# Side-chain swaps in a minibinder against a tick lipocalin

The starting design was a 69-residue minibinder with two helices and a trailing loop, set against a putative lipocalin from Rhipicephalus. All structures and outcomes described here are a model's predictions, plausible but untested by experiment.

Target sequence: MQEKQIFATLLFAACVARLECKWPLLGRDWDIREFLKTEEPIWTYATSEATQIICKRDTKLLITFQYIVFFRSYYHQKRKLIFRLQGEFDLHRKARMIIKSRDRVFNQTEEVIYMSKNLTCAVMRVTPHFGSYMKKYDLRIRNSTIREPIEAKCLDTFKSRTGKKMYVLYKNKCQYLP

Starting binder sequence: SEKERERKELVKEADAAERQYFREMRELKAAGASKEELEALKRKYKQIFDEFLDELDERFVPPPLRRRQ

Predicted structure:
């Protein structure tokens, strides 16, 4: 017992000494552009908010250091909806982008809070700039791994943020819908 | 497809313009350029990137989506 207390005290003291580096900003190094810089479709596999939408997919057209232009499409009540969106990047807050429609009526922030090492899975915090401003979380997966088991930390991060609320939008049929 | 190859060529041109922007920005900063000179460079390249956006919309975005959304 006392050896564990002494050991824990020494570990705590070492941790406090390292706090001179301004307590860890784990995950603060995320750069959303690394996840988005792909030719693969990116699926919203699941979200934290109940929805009738399925097969939600982002397809990049152009990315620069300042912005991304992409199509976002999904099916709602058997109708396909397609939007041309522009995400604007911030050099001081690299984990997030502000997405706007061309006419700038639609506006929301999307922020990476976790990204897998191979860049195929990310947890996104989505904050609408209209209505209640209620945050939701998306589990986003690049097409190359969408049919594989979800990377464990990516899934765990999503579930920890959502209280295990999980509404799946991706179905196998999504690969074959127009 | 042919359209996809054409889009990738446009993307390569935008990538090259981006690299040139950062080269010129580094050179101005190293030369001690004023804030006004740095802003002028940003405006020059904003116009270049806006032209890439216009071309992208004309060639690769269907008409119902170009200026709405």
């Amino acid at each position: 017992m006392q050896e564990k207390q002494i050991f824990a005290t020494l570990l705590f003291a070492a941790c406090v000494a390292r706090l001179e580096c301004k307590w860890p900003l784990l995950g603060r190094d995320w750069d959303i552009r690394e996840f988005l810089k792909t030719e693969e479709p990116i699926w919203t596999y699941a979200t934290s908010e109940a929805t009738q939408i399925i097969c939600k997919r982002d397809t990049k057209l152009l990315i620069t250091f300042q912005y991304i232009v992409f199509f976002r499409s999904y099916y709602h009540q058997k109708r396909k909806l397609i939007f041309r969106l522009q995400g604007e990047f911030d050099l001081h807050r690299k984990a997030r982008m502000i997405i706007k429609s061309r006419d700038r009526v639609f506006n929301q922030t999307e922020e990476v809070i976790y990204m897998s090492k191979n860049l195929t899975c990310a947890v996104m915090r989505v904050t609408p700039h209209f209505g209640s401003y209620m945050k939701k979380y998306d589990l986003r997966i690049r097409n190359s791994t969408i049919r594989e088991p979800i990377e464990a930390k990516c899934l765990d991060t999503f579930k920890s943020r959502t209280g295990k609320k999980m509404y799946v939008l991706y179905k196998n049929k999504c690969q074959y819908l127009p | 497809s042919e359209k996809e190859r054409e889009r990738k060529e446009l993307v390569k041109e935008a990538d090259a313009a981006e690299r040139q922007y950062f080269r010129e920005m580094r050179e101005l900063k190293a030369a001690g350029a004023s804030k006004e000179e740095l802003e002028a460079l940003k405006r020059k390249y904003k116009q270049i990137f806006d032209e890439f956006l216009d071309e992208l919309d004309e060639r690769f975005v269907p008409p119902p989506l170009r200026r709405r959304q």

The binder's first helix reached the target's Glu39 and Leu61 through Arg7, and its Glu18, Tyr21 and Phe22 gathered around the target's loop residue Phe65. The second helix laid Phe49, Leu53 and Leu56 across that loop and the adjoining strands, while Asp57 paired with the target's Arg84 and Arg102. The trailing loop rested on the target's Phe71 and Ile82.

## Candidate 1: F49Y and L56E

The swaps F49Y and L56E together ranked worse than the starting design. The binder's Phe49 had lain against the target's Thr64 and Phe65, and its Leu56 against Leu61, Leu62 and Val69. The candidate could not be placed reliably. A carboxylate on that hydrophobic patch was a plausible cause, but the added tyrosine hydroxyl could also have contributed.

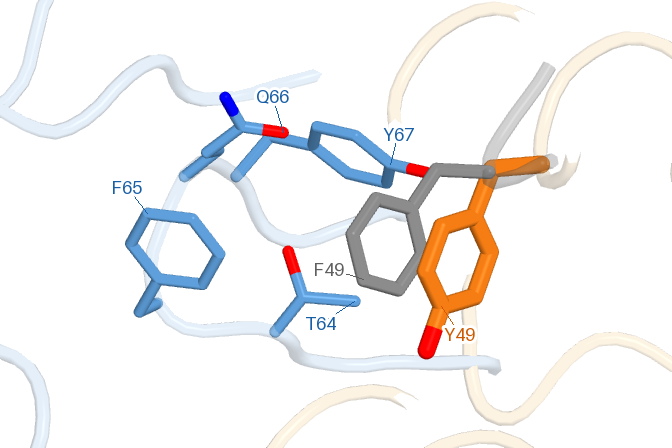
F49Y overlaid on the earlier pose near target Thr64, Phe65, Gln66 and Tyr67, with the old side chain gray, the new one orange and target residues blue. Throughout, dashed lines are the polar contacts of just the one model drawn; the text counts only contacts that most of the models share.

## Candidate 2: F49S and R66S

Combining F49S with R66S was predicted to weaken binding, and no dependable pose emerged. Serine removed the ring that the binder's Phe49 had pressed against the target loop, whereas its Arg66 had only grazed the target's Arg84 and Arg102. The lost ring seemed the likelier cause, though neither swap was tested alone.

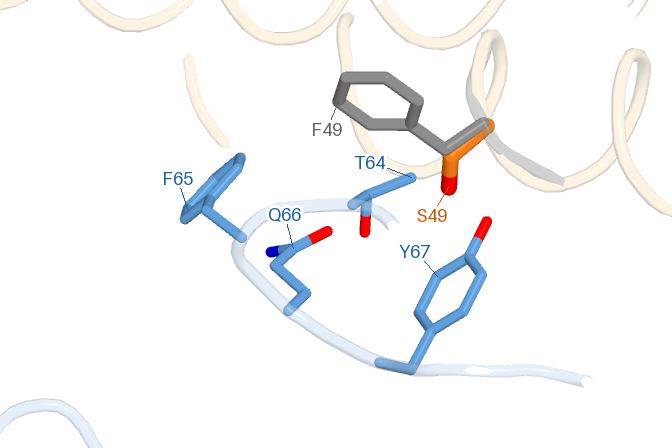
F49S overlaid on the earlier pose beside target Thr64, Phe65, Gln66 and Tyr67.

## Candidate 3: L56F

L56F ranked worse, leaving the starting design as the running best. Phenylalanine preserved the hydrophobic character suited to the target's Leu61, Leu62 and Val69, yet the pose became uncertain. In this sequence background, the larger, flatter side chain may have been hard to accommodate.

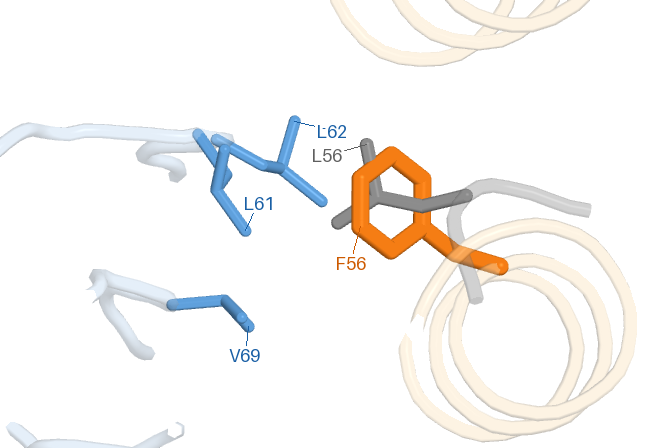
L56F with target Leu61, Leu62 and Val69.

## Candidate 4: R7E

R7E was expected to reduce affinity. The binder's Arg7 had formed a salt bridge with the target's Glu39 and a hydrogen bond to the backbone of Leu61, despite lying near the positive Lys60. Glutamate could supply neither interaction and might have repelled Glu39. No convincing pose was found.

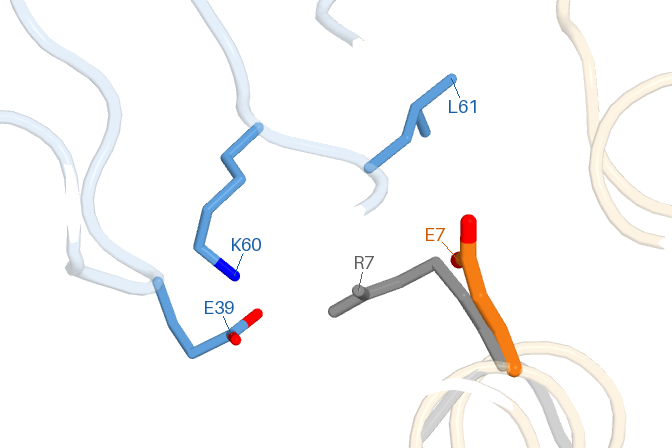
R7E overlaid on the earlier pose near target Glu39, Lys60 and Leu61.

## Candidate 5: E18R

With E18R, the candidate ranked worse. The binder's Glu18 had nestled against the target's Thr64 and Phe65 and hydrogen-bonded to the latter's backbone. Arginine, longer and a donor instead of an acceptor, probably could not reproduce that arrangement, and the binder's placement became unreliable.

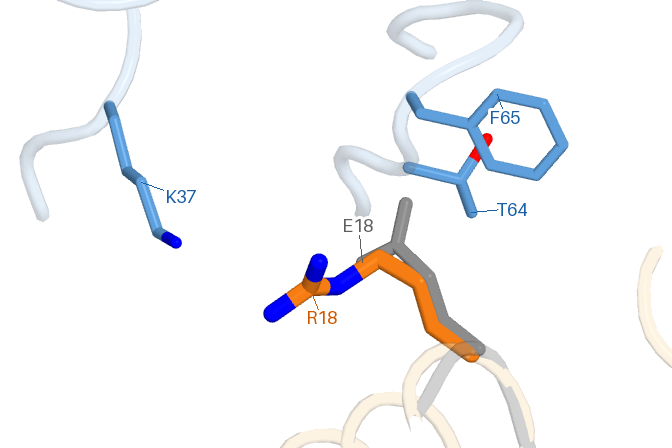
E18R overlaid on the earlier pose near target Lys37, Thr64 and Phe65.

## Candidate 6: L56P

L56P was predicted to weaken binding and gave no settled pose. Proline lacks a backbone amide hydrogen and tends to bend helices. It may have distorted the binder's second helix while also giving up leucine's reach toward the target's Leu61, Leu62 and Val69.

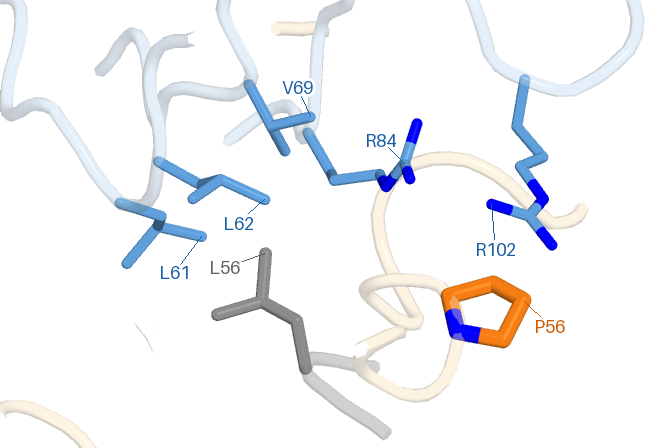
L56P overlaid on the earlier pose near target Leu61, Leu62, Val69, Arg84 and Arg102.

## Candidate 7: D15T

D15T ranked far better and became the running best. The binder's Asp15 had only brushed the target's Ile63, and Thr15 only brushed Thr64. The clearer change lay a helical turn away, where the binder's Glu18 gained hydrogen bonds to the target's Thr64 and to the side chain and backbone of Gln66. Meanwhile, the binder's Leu56 slipped off the target's Leu61. Removing a neighboring negative charge may have let Glu18 settle against the loop.

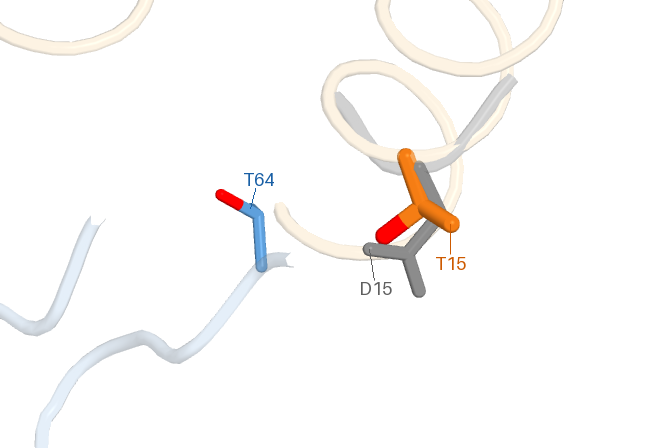
D15T beside target Thr64, with the old binder overlaid on the new pose.

## Candidate 8: L56F

Made with Thr15 in place, L56F was expected to enhance affinity and was carried forward. The binder's Phe56 regained the target's Leu61 and kept Leu62, but left Val69. In the first helix, Thr15 now packed against the target's Thr64 and Phe65, Arg19 reached Phe65, and Arg7 moved away from Glu39 and Lys60.

The same swap had ranked worse in candidate 3, so its value depended on its background. A better-seated first helix may have allowed the ring to fit.

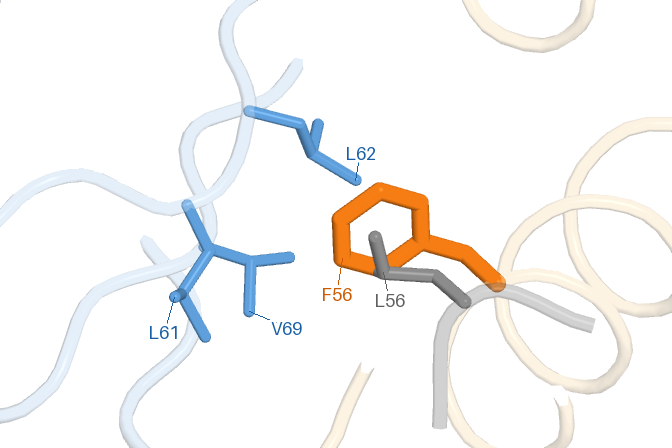
L56F alongside target Leu61, Leu62 and Val69.

## Candidate 9: F52L and D57E

The pair F52L and D57E ranked far worse, without a trustworthy pose. The binder's Phe52 had covered the target's Leu62 and Thr64, and its Asp57 had bridged Arg84 and Arg102. Leucine offered less surface, while glutamate kept the charge but extended its reach. Either change could have spoiled the fit.

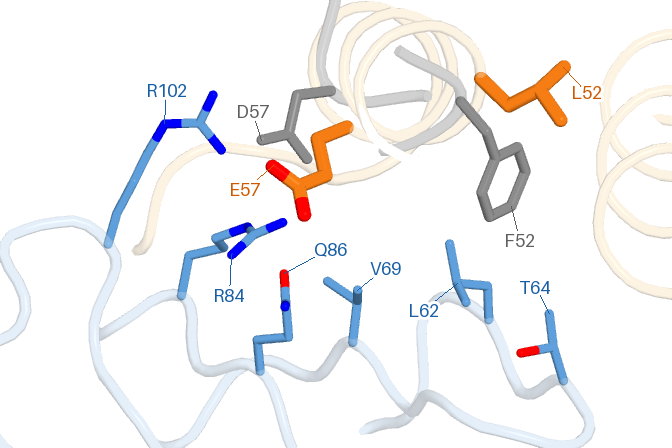
D57E and F52L overlaid on the earlier pose near target Leu62, Thr64, Val69, Arg84, Gln86 and Arg102.

## Candidate 10: V11Y

V11Y was predicted to weaken binding greatly. The binder's Val11 had sat just within reach of the target's Leu62, Ile63 and Thr64. Light contact need not mean spare room: tyrosine was probably too bulky here, and the model could not position the candidate reliably.

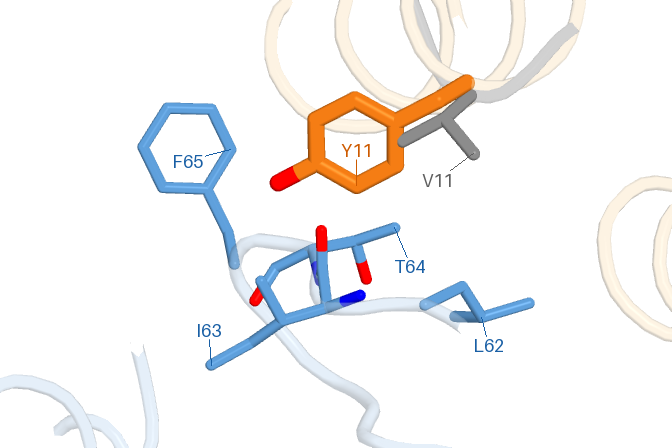
V11Y overlaid on the earlier pose near target Leu62, Ile63, Thr64 and Phe65.

## Candidate 11: L65A

L65A ranked about the same and was not kept. Leu65, in the binder's trailing loop, had rested on the target's Phe71 and Ile82, whereas alanine merely skimmed Ile82. That packing apparently contributed little.

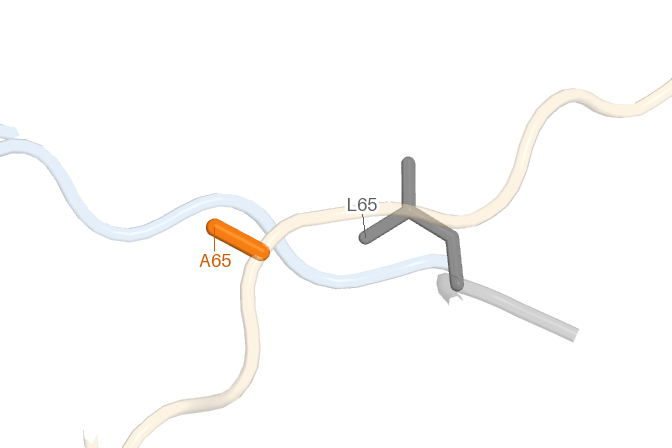
L65A with the old binder overlaid on the new pose and no target residue near enough to draw.

## Candidate 12: R19E

R19E left the expected affinity essentially unchanged, and the running best stood. Both arginine and glutamate at binder position 19 leaned on the target's Phe65. The contact probably used the side chain's hydrocarbon stem, making the terminal charge unimportant.

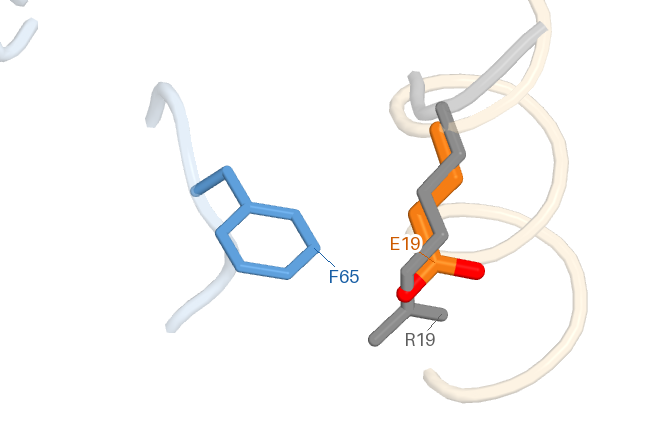
R19E beside target Phe65.

## Candidate 13: E18F and L65Q

Together, E18F and L65Q were expected to reduce affinity sharply, and the pose was left in doubt. Phenylalanine could not make the hydrogen bonds that the binder's Glu18 had formed with the target's Thr64, Phe65 and Gln66. Glutamine brought a polar group to the site facing the target's Phe71 and Ile82. Since that binder position had tolerated alanine, losing Glu18 was the likelier, though unproven, cause.

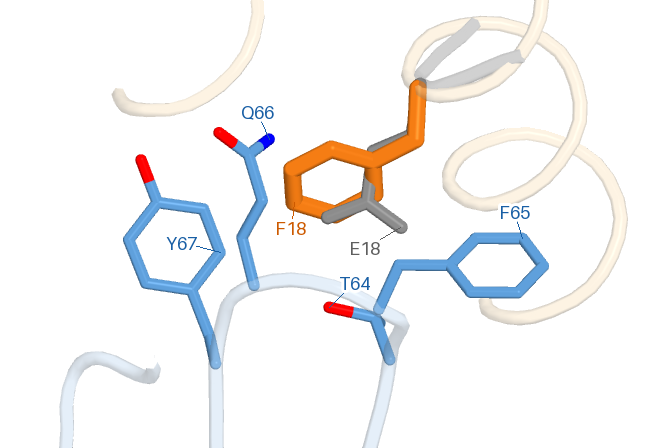
E18F overlaid on the earlier pose near target Thr64, Phe65, Gln66 and Tyr67.

## Candidate 14: F56W

F56W ranked far worse and produced no credible pose. The binder's Phe56 had fitted against the target's Leu61 and Leu62. Tryptophan's fused rings probably exceeded the room at a site where even phenylalanine had depended on the background.

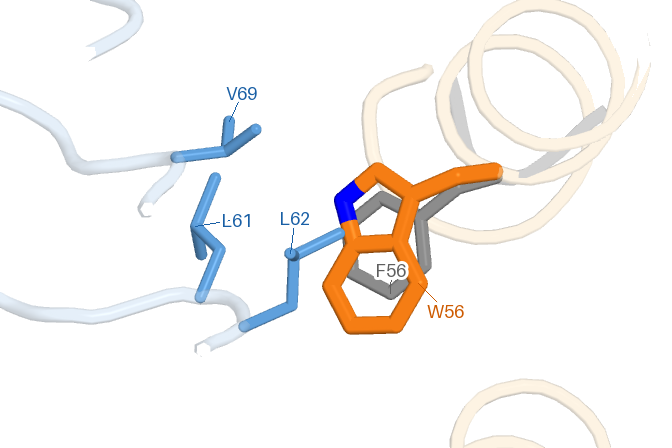
F56W overlaid on the earlier pose near target Leu61, Leu62 and Val69.

## Candidate 15: F22L

For F22L, the prediction was much weaker binding. The binder's Phe22 had spanned the target's Phe65, Gln66 and Leu91, but leucine reached only Phe65. The binder's Thr15 and Phe52 also lost their packing on the target's Thr64, although Glu18 gained it. The broad ring apparently helped hold the binder in register around the loop.

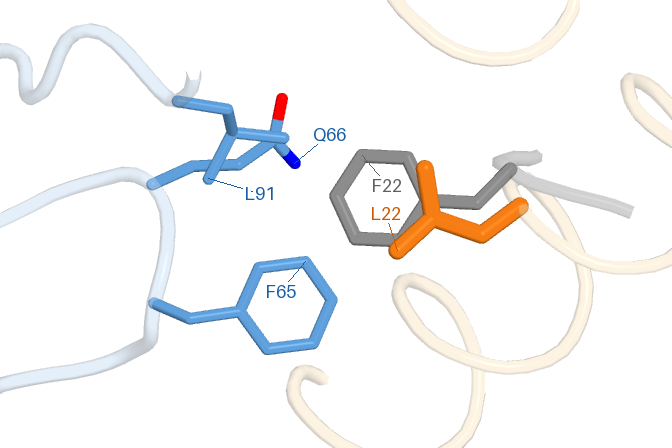
F22L with target Phe65, Gln66 and Leu91.

## Candidate 16: A14M and L65F

A14M with L65F ranked better and became the running best. The binder's Ala14 had made no lasting target contact, whereas the long, flexible Met14 reached Thr64 and Tyr67. The binder's new Phe65 covered the target's Phe71 and Ile82, as leucine had. Elsewhere, the binder's Val11 closed onto the target's Leu62, while Phe52 withdrew from Leu62 and Thr64. This candidate alone could not apportion the gain between the swaps.

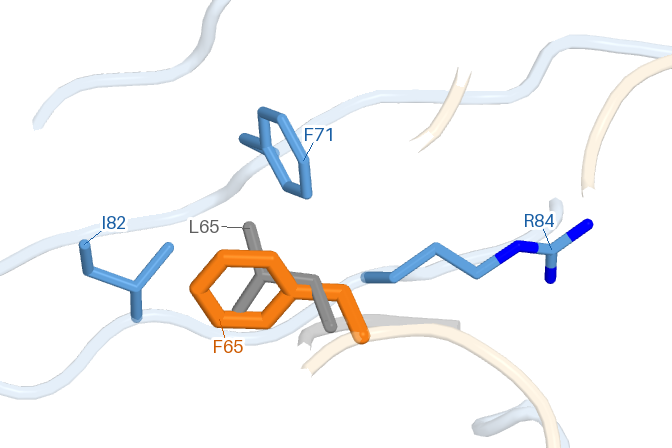
L65F with target Phe71, Ile82 and Arg84.

## Candidate 17: V11F

V11F was expected to reduce affinity substantially. The binder's Val11 had been snug against the target's Leu62, and phenylalanine left no reliable pose. Because tyrosine had fared similarly, ring size was a likelier problem than the hydroxyl.

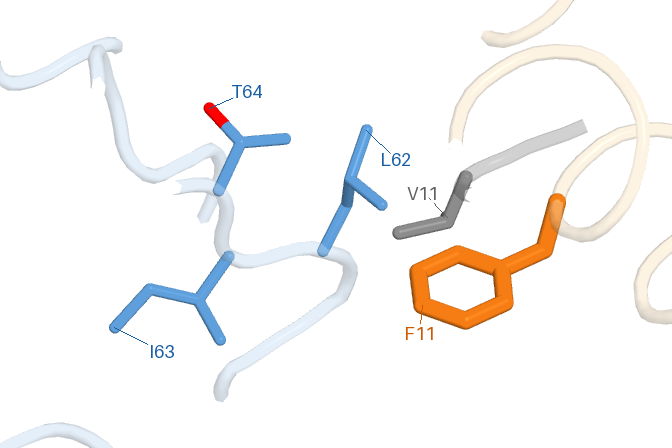
V11F overlaid on the earlier pose near target Leu62, Ile63 and Thr64.

## Candidate 18: F65A

F65A ranked level with the running best and was not adopted. Alanine in the binder's loop kept contact with the target's Phe71 but lost Ile82. With the ring apparently dispensable, Met14 was the probable source of the gain in candidate 16.

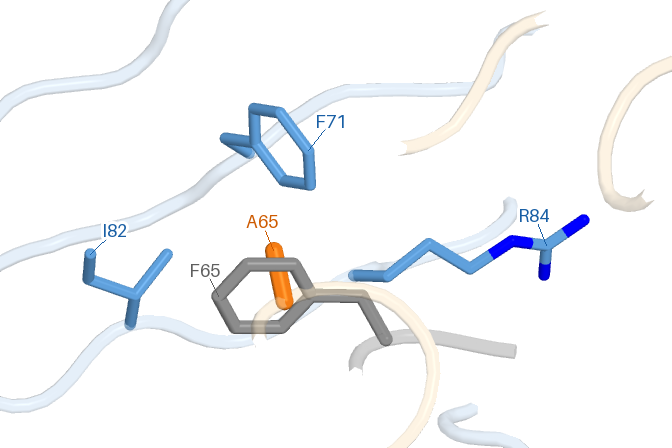
F65A with target Phe71, Ile82 and Arg84.

## The final design and what the target favors

Candidate 16 was the best overall. Carrying A14M, D15T, L56F and L65F, it ranked far better than the start and had a confidently predicted interface.

Final binder sequence: SEKERERKELVKEMTAAERQYFREMRELKAAGASKEELEALKRKYKQIFDEFLDEFDERFVPPPFRRRQ

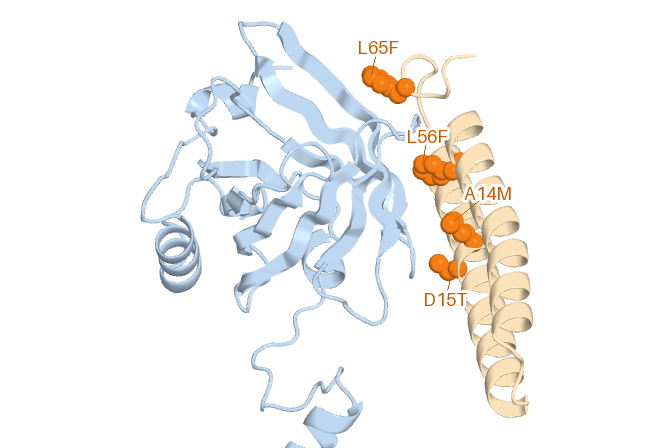
The final complex, with the target pale blue, the binder pale orange and side chains that differ from the start as orange spheres.

The predictions favored a close grip on the target's loop from Thr64 to Gln66. On the binder, that meant a hydrogen-bonding glutamate at 18, a broad phenylalanine at 22, threonine instead of aspartate at 15, and probably a flexible hydrophobic side chain such as methionine at 14.

Along the target's strands, the favored binder had a compact valine at 11 and, once Thr15 was present, phenylalanine at 56. Its Phe49 and Leu53 covered the target's Tyr67, while Asp54 met Arg102 and Asp57 met both Arg84 and Arg102, although none of these binder residues was varied alone. Binder positions 19 and 65 were more forgiving.

The predictions argued against aromatic rings at binder position 11, tryptophan or proline at 56, a smaller side chain at 22, and charge reversal at 18 or, in the starting background, at 7.